Client: What chemical problem does this site pose? The target is a HicA family addiction module toxin from the Patescibacteria group.

Consultant: Greasy leucine and isoleucine side chains lie among acids, lysines and a loop rich in amides. A binder has to cover the nonpolar surface while offering partners to the polar groups it takes out of water. All structures and binding changes discussed here are computed predictions, with no measurement behind them.

Client: The target sequence is: MTRLPAITHREVIKAARKLGFLKDHQRGSHLVMRNPQNKLRVVIPIHAGRTLKKGTLKGILQDLEISTKDFVKLLKTKK

The starting nanobody is: DVQLVESGGGLVQPGGSLRLSCAASESIADFPALAWYRQGPGEQRELVAVIRKSGSTNYADSVKGRFTISRDNAKNMVYLLMSNLRPEDTAVYYCNRLDFPPWGQGTQVTVSS

Predicted complex (target, then binder):
Amino acid sequence: MTRLPAITHREVIKAARKLGFLKDHQRGSHLVMRNPQNKLRVVIPIHAGRTLKKGTLKGILQDLEISTKDFVKLLKTKK
Amino acid sequence: DVQLVESGGGLVQPGGSLRLSCAASESIADFPALAWYRQGPGEQRELVAVIRKSGSTNYADSVKGRFTISRDNAKNMVYLLMSNLRPEDTAVYYCNRLDFPPWGQGTQVTVSS
Repeated sequence: MTRLPAITHREVIKAARKLGFLKDHQRGSHLVMRNPQNKLRVVIPIHAGRTLKKGTLKGILQDLEISTKDFVKLLKTKK
Repeated sequence: DVQLVESGGGLVQPGGSLRLSCAASESIADFPALAWYRQGPGEQRELVAVIRKSGSTNYADSVKGRFTISRDNAKNMVYLLMSNLRPEDTAVYYCNRLDFPPWGQGTQVTVSS
């Protein structure tokens, strides 16, 4: 069982950038990012000072088409 | 770390066929998507084909109708069947989980008369 740490929108944006996603536009408190290579799209809620709800994060990972295990790897492999 | 090892490249004449293989060091059943990319001389790496866990596939316009991606979860293999090859298909081909570093060494495909 892979346990997710508490995750903010900034950490999700960082992981998406490592996967080649670029900021496309922001609609209110929601940032849209797109990957030009694979044409995927993800919407990330921007909530300063809060971690993302588990259900919201699950939906984001589905849109990124990445497993929870690989997402955790992306957060850890920057060094 | 998951390792993806490409093989099956080689020299082939225009109009020929080649089957590339990608062996994974772990089960691929849980990967949401697997893909083939290629990088020609002096070019950027481009997405060629995607196969998703659902079985759905997508192809670059330049290879539609000529290339077929498939996966064998029991053998932890991903394949790219290339038919009617052209000189512009000459490239190093890579297997990957949708732009997920690190990249393997790739396998060279050369199409030349």

Numbering runs sequentially along each chain, without an antibody scheme. How do the two meet?

Consultant: In the binder's CDR3, F100 rests on target L19, D70 and L74, D99 hydrogen-bonds to target N35 and N38, and R97 pairs with target D70. CDR1 and CDR2 gather around target E65, while the framework meets target Q37 and N38. Mutations are always in the binder, and each mutant is built on and compared with the reference, the best design so far.

Client: What about P32L+L98G? P32 in CDR1 lies against target E65, I66 and S67, and L98 in CDR3 against target E65.

Consultant: By the model, this mutant is less likely to bind, so the reference stays. It has no reliable placement from which to read contacts. Losing a rigid proline while gaining a flexible glycine may loosen the loops.

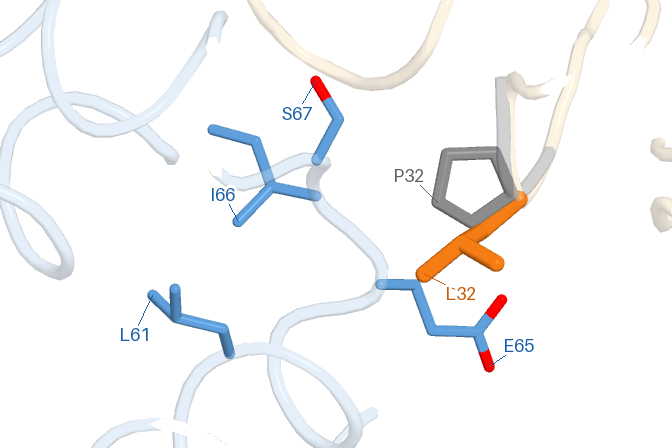
P32L laid onto the reference pose, with the old side chain gray, the new one orange, and target L61, E65, I66 and S67 blue. Only one of the repeated predictions is pictured each time, with dashes for its possible hydrogen bonds; the text follows the consensus of the predictions, so the two can differ.

Client: And F31S+F100Y? F31 in CDR1 has no steady partner, while F100 covers target L19, D70 and L74.

Consultant: The model finds this far more likely to bind, and it becomes the reference. Y100 keeps that packing, reaches target I66 and hydrogen-bonds to the backbone of target D70. Binder P101 now meets target L74, and binder R97 is no longer near the like-charged target K73. Tyrosine plausibly suits a greasy patch with a polar rim, although S31, still without a partner, may share the credit.

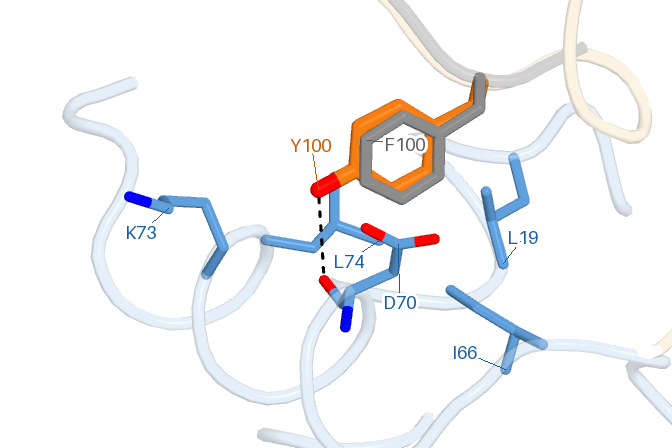
F100Y beside target L19, I66, D70, K73 and L74.

Client: How about A29L+S56T, in CDR1 and CDR2? Neither old residue has a lasting target contact.

Consultant: Binding is predicted to be less likely, and both are dropped. The new residues form no lasting contact either, so the interface does not explain the result.

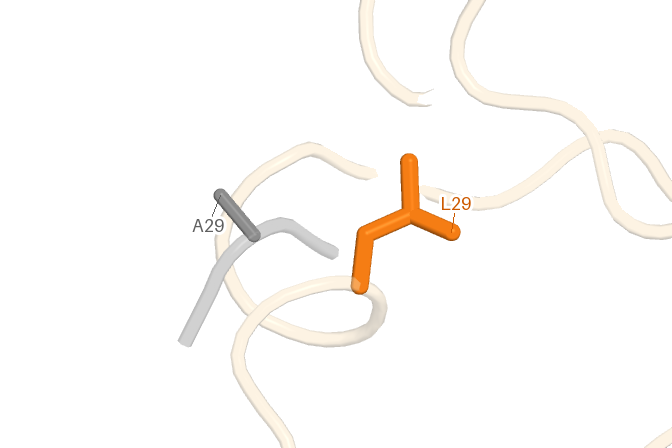
A29L with the reference laid onto the mutant's pose and no target residue close enough to draw.

Client: Take S56T+D99S. S56 has no partner, and D99 hydrogen-bonds to target N35 and N38.

Consultant: That mutant is far less likely to bind, by the model. S99 bonds to the backbone of target L19, binder Y37 bonds to target N38, and binder L98 meets target L40. Binder R45 loses its backbone hydrogen bond with target Q37, and binder R52 its packing against target E65. The exchange may be unfavorable, but S56T could also contribute.

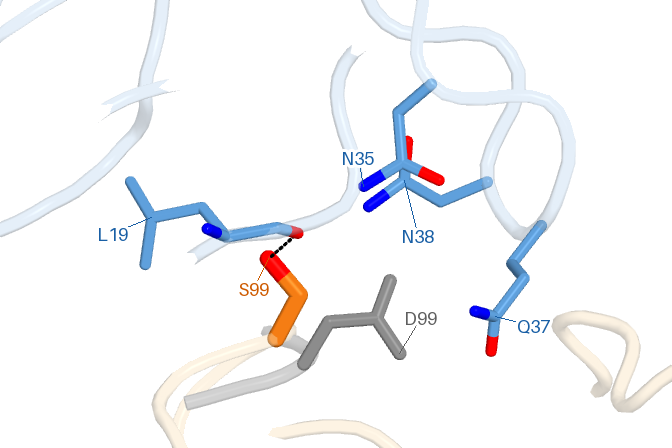
D99S among target L19, N35, Q37 and N38.

Client: What of D99T+P101D? D99 holds those target asparagines, and P101 in CDR3 leans on target L74.

Consultant: The predicted chance of binding falls sharply, and no dependable pose emerges. Aspartate is probably a poor substitute for a nonpolar ring beside leucine, and branched threonine may strain the loop.

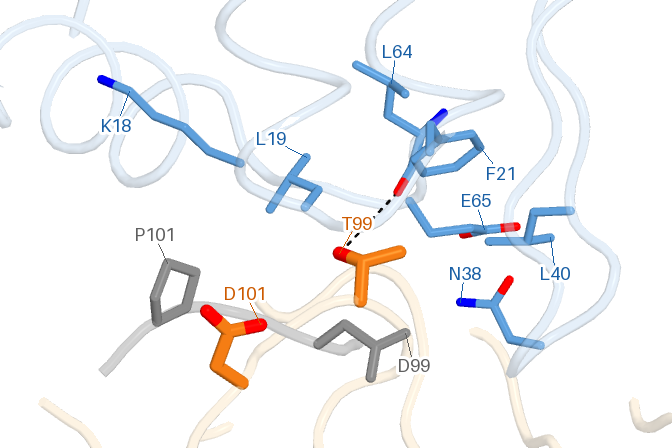
D99T+P101D with target residues including K18, L19, N38 and E65.

Client: And S31F+D99S? S31 has no steady contact, while D99 bonds to target N35 and N38.

Consultant: It comes out less likely to bind in the model. F31 only grazes target D70. S99 bonds to target N35 and the target L19 backbone, and binder Y37 and L47 gain bonds to target N38 and Q37, respectively. Losses may outweigh this: binder R45's backbone bond with target Q37, R52's packing on target E65, and Y100's on target I66.

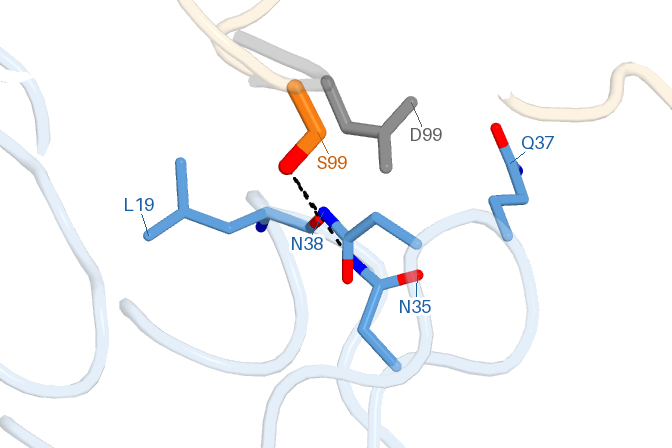
D99S near target L19, N35, Q37 and N38.

Client: What does S31F+S54G do? Neither serine, in CDR1 or CDR2, steadily touches the target.

Consultant: The model makes binding far less likely and cannot settle on a placement. Contacts offer no explanation, though restoring F31 has now accompanied a decline with different partners.

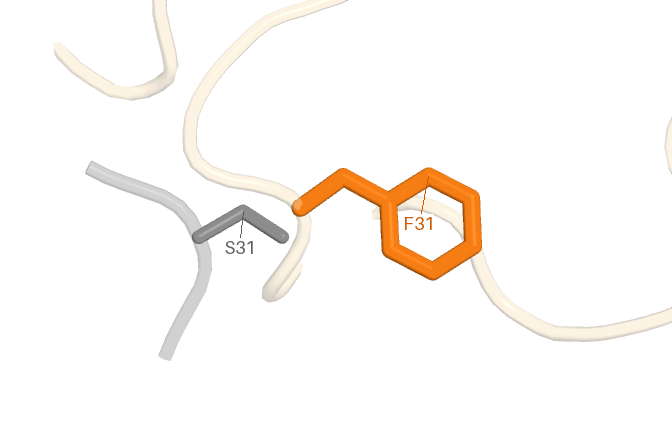
S31F, with no target residue near enough to be shown.

Client: Consider R97A+Y100F. R97 forms a salt bridge with target D70, while Y100 bonds to that residue's backbone and covers the surrounding patch.

Consultant: This one is much less likely to bind, according to the model, and its pose is uncertain. Both the positive charge and the hydroxyl that could serve target D70 are gone, a plausible cause, though their effects cannot be separated.

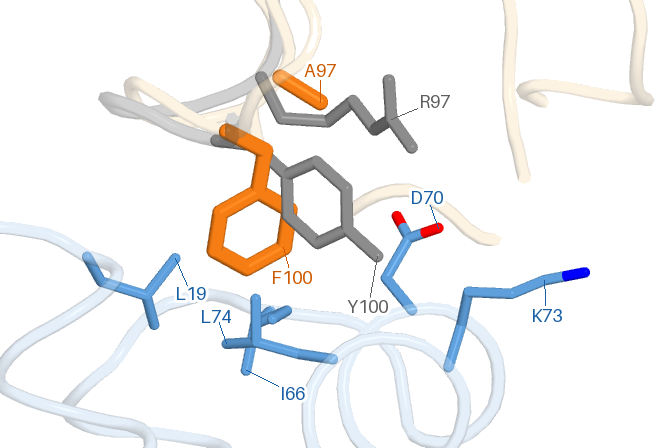
R97A+Y100F laid onto the reference pose, with target L19, I66, D70, K73 and L74.

Client: How does A33L+D99N fare? A33 in CDR1 just brushes target E65, and D99 engages target N35 and N38.

Consultant: Binding becomes far less likely in the prediction, with no trustworthy arrangement. Leucine may crowd target E65, while asparagine keeps aspartate's shape but changes its charge and hydrogen-bonding pattern.

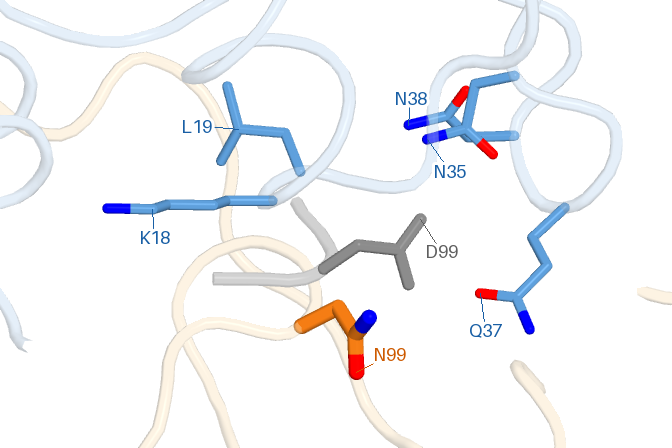
D99N alongside target K18, L19, N35, Q37 and N38.

Client: And D99E+P101G, where D99 meets the same asparagines and P101 meets target L74?

Consultant: The model rates it far less likely to bind and leaves its contacts unresolved. Glutamate keeps the charge but may overreach the asparagines, and glycine gives up proline's stiffness and packing surface.

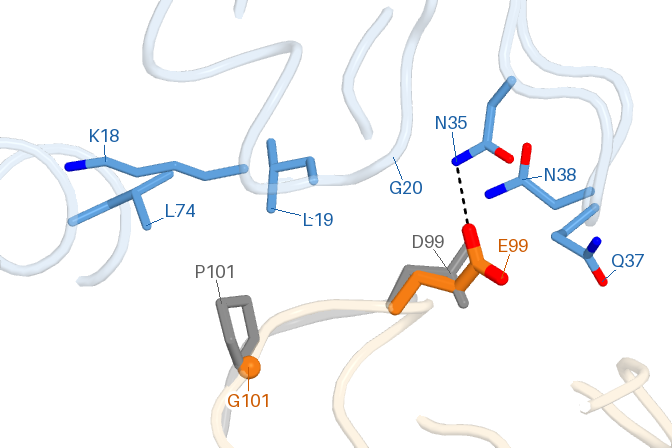
D99E+P101G with target residues including L19, N35, N38 and L74.

Client: What about R52N+Y100F? R52 in CDR2 packs and forms a salt bridge with target E65, and Y100 touches target L19, I66, D70 and L74.

Consultant: The modelled likelihood of binding drops steeply, without a clear pose. Short, neutral asparagine cannot replace the salt bridge, which may matter alongside the missing hydroxyl.

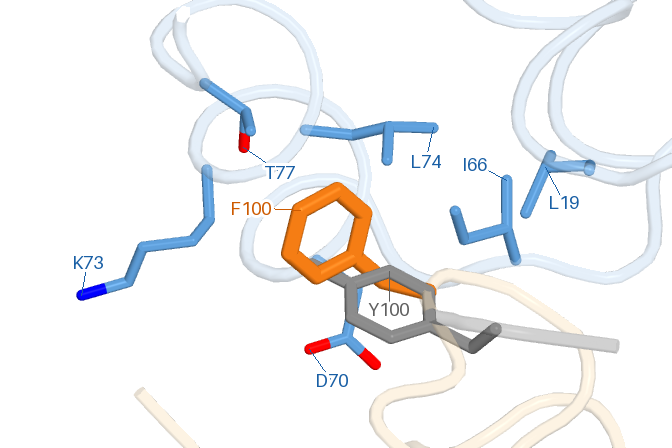
Y100F laid onto the reference pose, with target residues including L19, I66, D70 and L74.

Client: Take L98G+D99S. L98 rests against target E65, and D99 bonds to target N35 and N38.

Consultant: This mutant is more likely to bind, by the model, and becomes the reference, keeping F31S+F100Y. G98 has no steady contact, while S99 bonds to target N35 and the target L19 backbone. Binder A33 settles against target E65, and binder Y37 packs and bonds with target N38. Binder R45 loses its backbone bond with target Q37, R52 its packing on target E65, and Y100 its target I66 contact and D70 backbone bond. Since D99S fares poorly in the mutants retaining L98, glycine may let the loop accommodate serine, although those mutants carry other changes too.

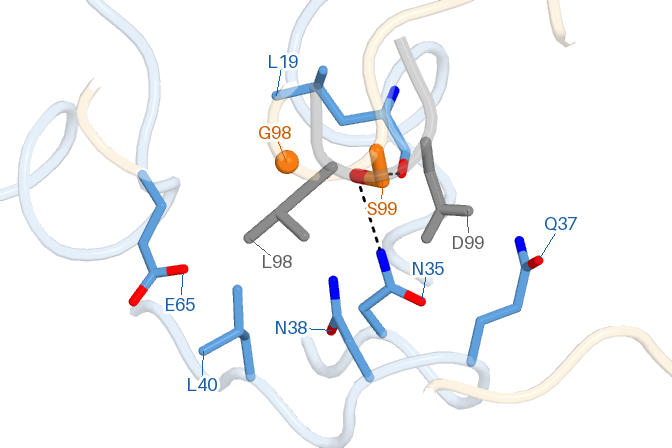
L98G+D99S amid target L19, N35, Q37, N38, L40 and E65.

Client: What happens with A33V+Y100H? A33 now lies against target E65, and Y100 against target L19, D70 and L74.

Consultant: Binding is far less likely, the model predicts. V33 still meets target E65, but binder P32 no longer does. H100 trades target L74 for I66, and binder P101 also loses that leucine. The smaller, more polar ring may cover the patch poorly, and valine may displace its neighbor.

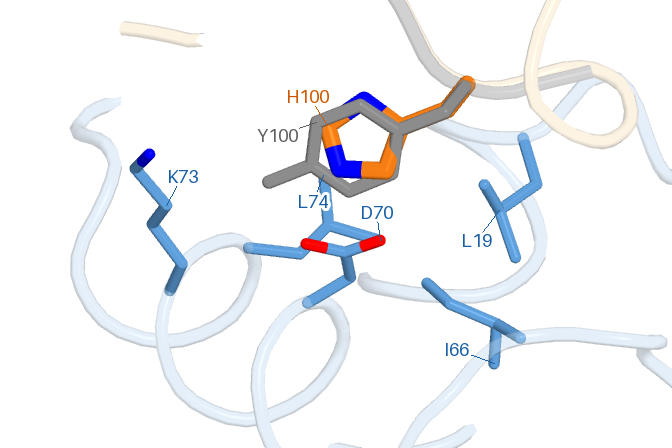
Y100H beside target L19, I66, D70, K73 and L74.

Client: And S99N+Y100F? S99 bonds to target N35 and the L19 backbone, while Y100 covers target L19, D70 and L74.

Consultant: By the model, the pair is much less likely to bind. N99 keeps the backbone bond but loses target N35, and F100 adds packing on target K73. Binder E26 gains a salt bridge with target K69, but binder R97 comes near target K73. That repulsion and the lost bond may outweigh the gains.

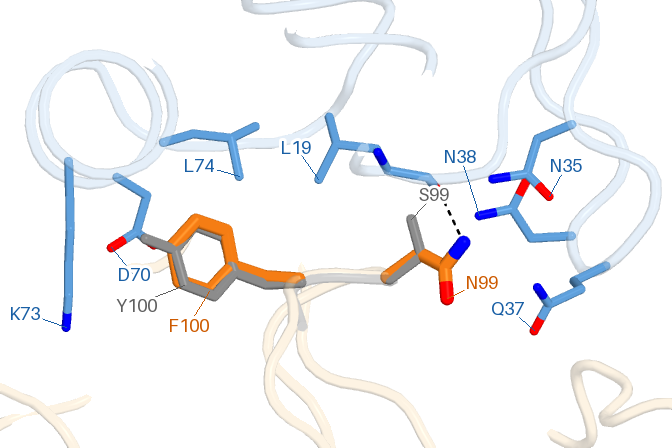
S99N+Y100F with target residues including L19, N35, D70, K73 and L74.

Client: How about G98R+Y100F? G98 has no regular partner, and Y100 sits on that same patch.

Consultant: Its computed chance of binding is far lower. R98 packs against target L40 and E65 and forms a salt bridge with the latter, while binder A33 loses that glutamate. F100 again adds target K73. An extra salt bridge apparently cannot repay the loss of glycine's freedom, the hydroxyl, or both.

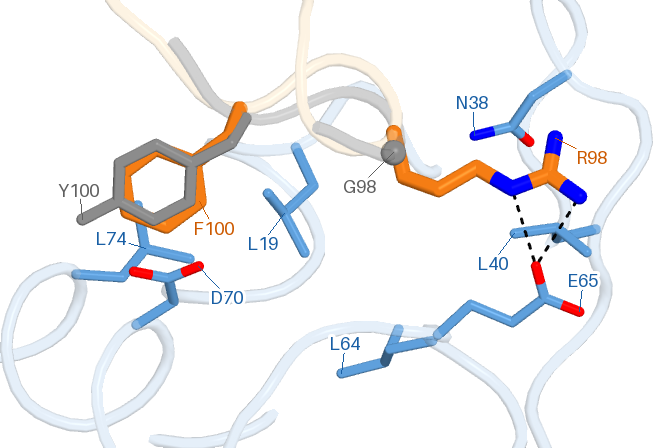
G98R+Y100F with target residues including L19, L40, E65, D70 and L74.

Client: Consider P32L+S99H. P32 spans target E65, I66 and S67, and S99 bonds to target L19 and N35.

Consultant: The model judges it far less likely to bind. L32 keeps proline's partners, but H99 turns to target L40 and E65, hydrogen-bonding to the latter. Binder R45 lets go of target Q37, Y100 of target D70, and P101 of target L74. The bulkier histidine may shift CDR3, though leucine could contribute.

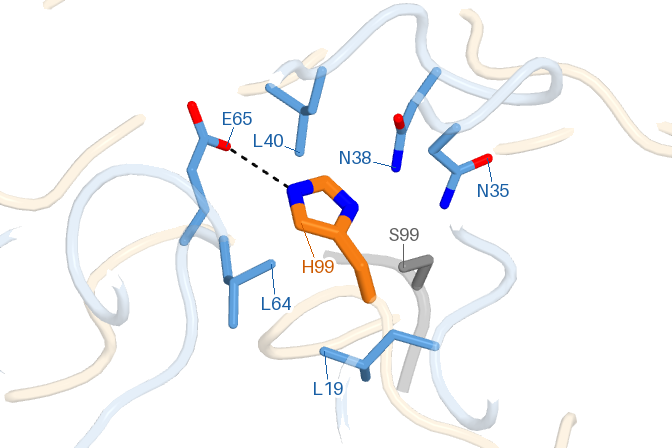
S99H among target L19, N35, N38, L40, L64 and E65.

Client: What of S99R+Y100R? S99 bonds to target L19 and N35, and Y100 lies over target L19, D70 and L74.

Consultant: Predicted binding is much less likely, and no convincing pose appears. Long, charged arginines probably suit neither the close hydrogen bonds nor the leucine surface.

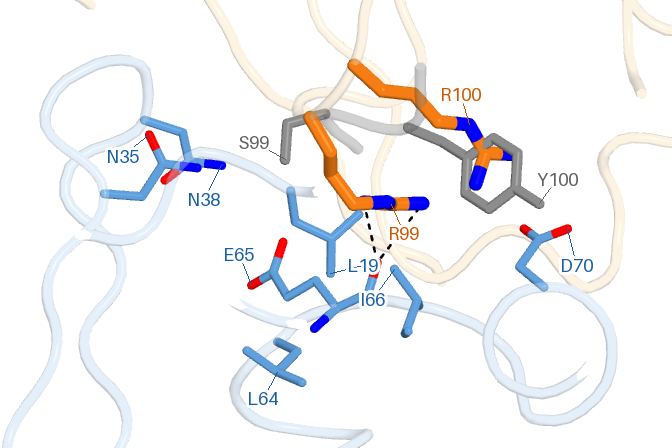
S99R+Y100R with target residues including L19, N35, E65 and D70.

Client: And P32W+Y100L? P32 contacts target E65, I66 and S67, and Y100 the patch around target L74.

Consultant: This is far less likely to bind in the model, with its placement undetermined. Tryptophan may be too large for proline's spot, and leucine lacks tyrosine's broad, flat face.

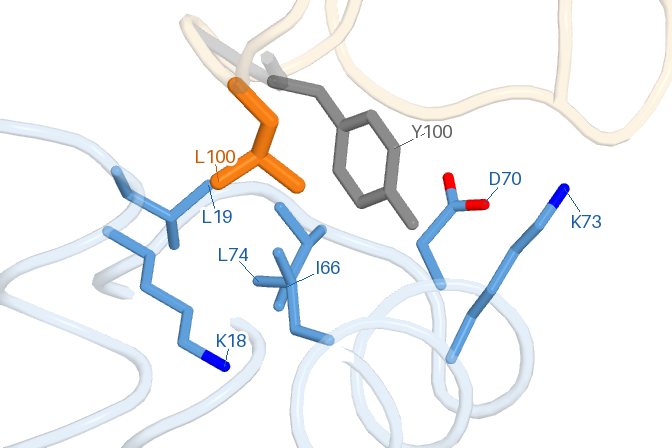
Y100L laid onto the reference pose, with target residues including L19, I66, D70 and L74.

Client: What about R52L+P101D? R52 pairs with target E65, and P101 rests on target K18 and L74.

Consultant: The model puts binding as far less likely and gives no reliable contacts. Leucine cannot make the salt bridge, and aspartate would bring charge beside target L74, so either could be responsible.

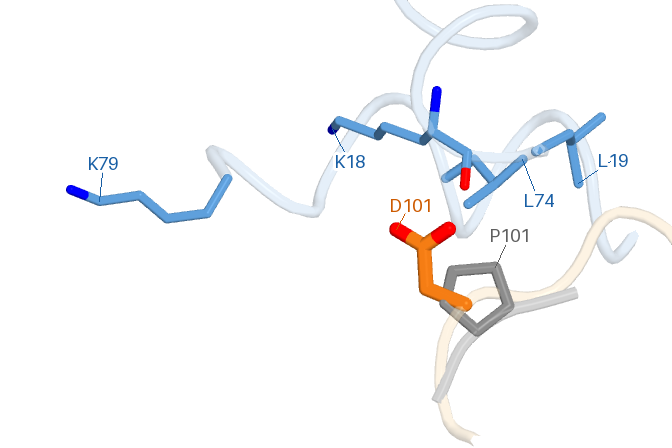
P101D laid onto the reference pose, with target K18, L19, L74 and K79.

Client: Which design comes out best overall?

Consultant: The one carrying F31S+L98G+D99S+F100Y. By the model it is far more likely to bind than the start, and its interface is predicted with confidence.

Its sequence is: DVQLVESGGGLVQPGGSLRLSCAASESIADSPALAWYRQGPGEQRELVAVIRKSGSTNYADSVKGRFTISRDNAKNMVYLLMSNLRPEDTAVYYCNRGSYPPWGQGTQVTVSS

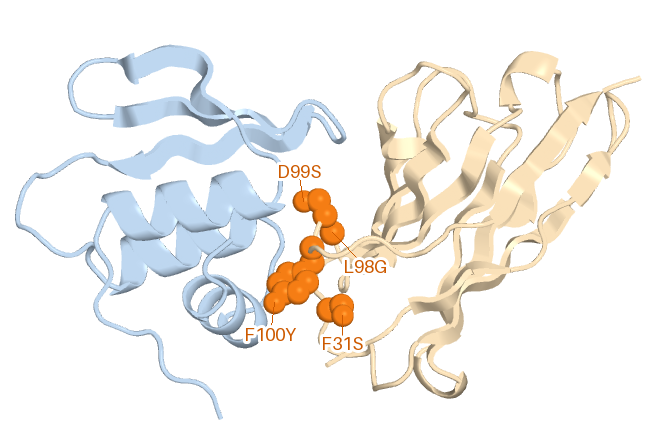
The whole final complex, with the target pale blue, the binder pale orange, and side chains that differ from the start as orange spheres.

Client: So what does this target want from a binder?

Consultant: The predictions favor tyrosine at binder position 100 over target L19, D70 and L74, followed by proline against target K18 and L74. Every replacement of that tyrosine accompanies a large decline, though its hydrogen bond is absent from the final design and so cannot be the whole reason. Just before it, they favor glycine and serine together at 98 and 99, with serine bonding to target N35 and the L19 backbone.

Around that core, they favor binder arginines at 52 and 97 for target E65 and D70, compact binder P32 and A33 against target E65, and serine over phenylalanine at 31. Framework Y37, R45 and L47 hold the target's Q37 and N38 loop.

They disfavor removing those arginines, enlarging binder 32, 33 or 99, and putting charge at 100 or 101. Because the mutations all come in pairs, each single-position preference is an inference, and neighboring loop residues are best judged together.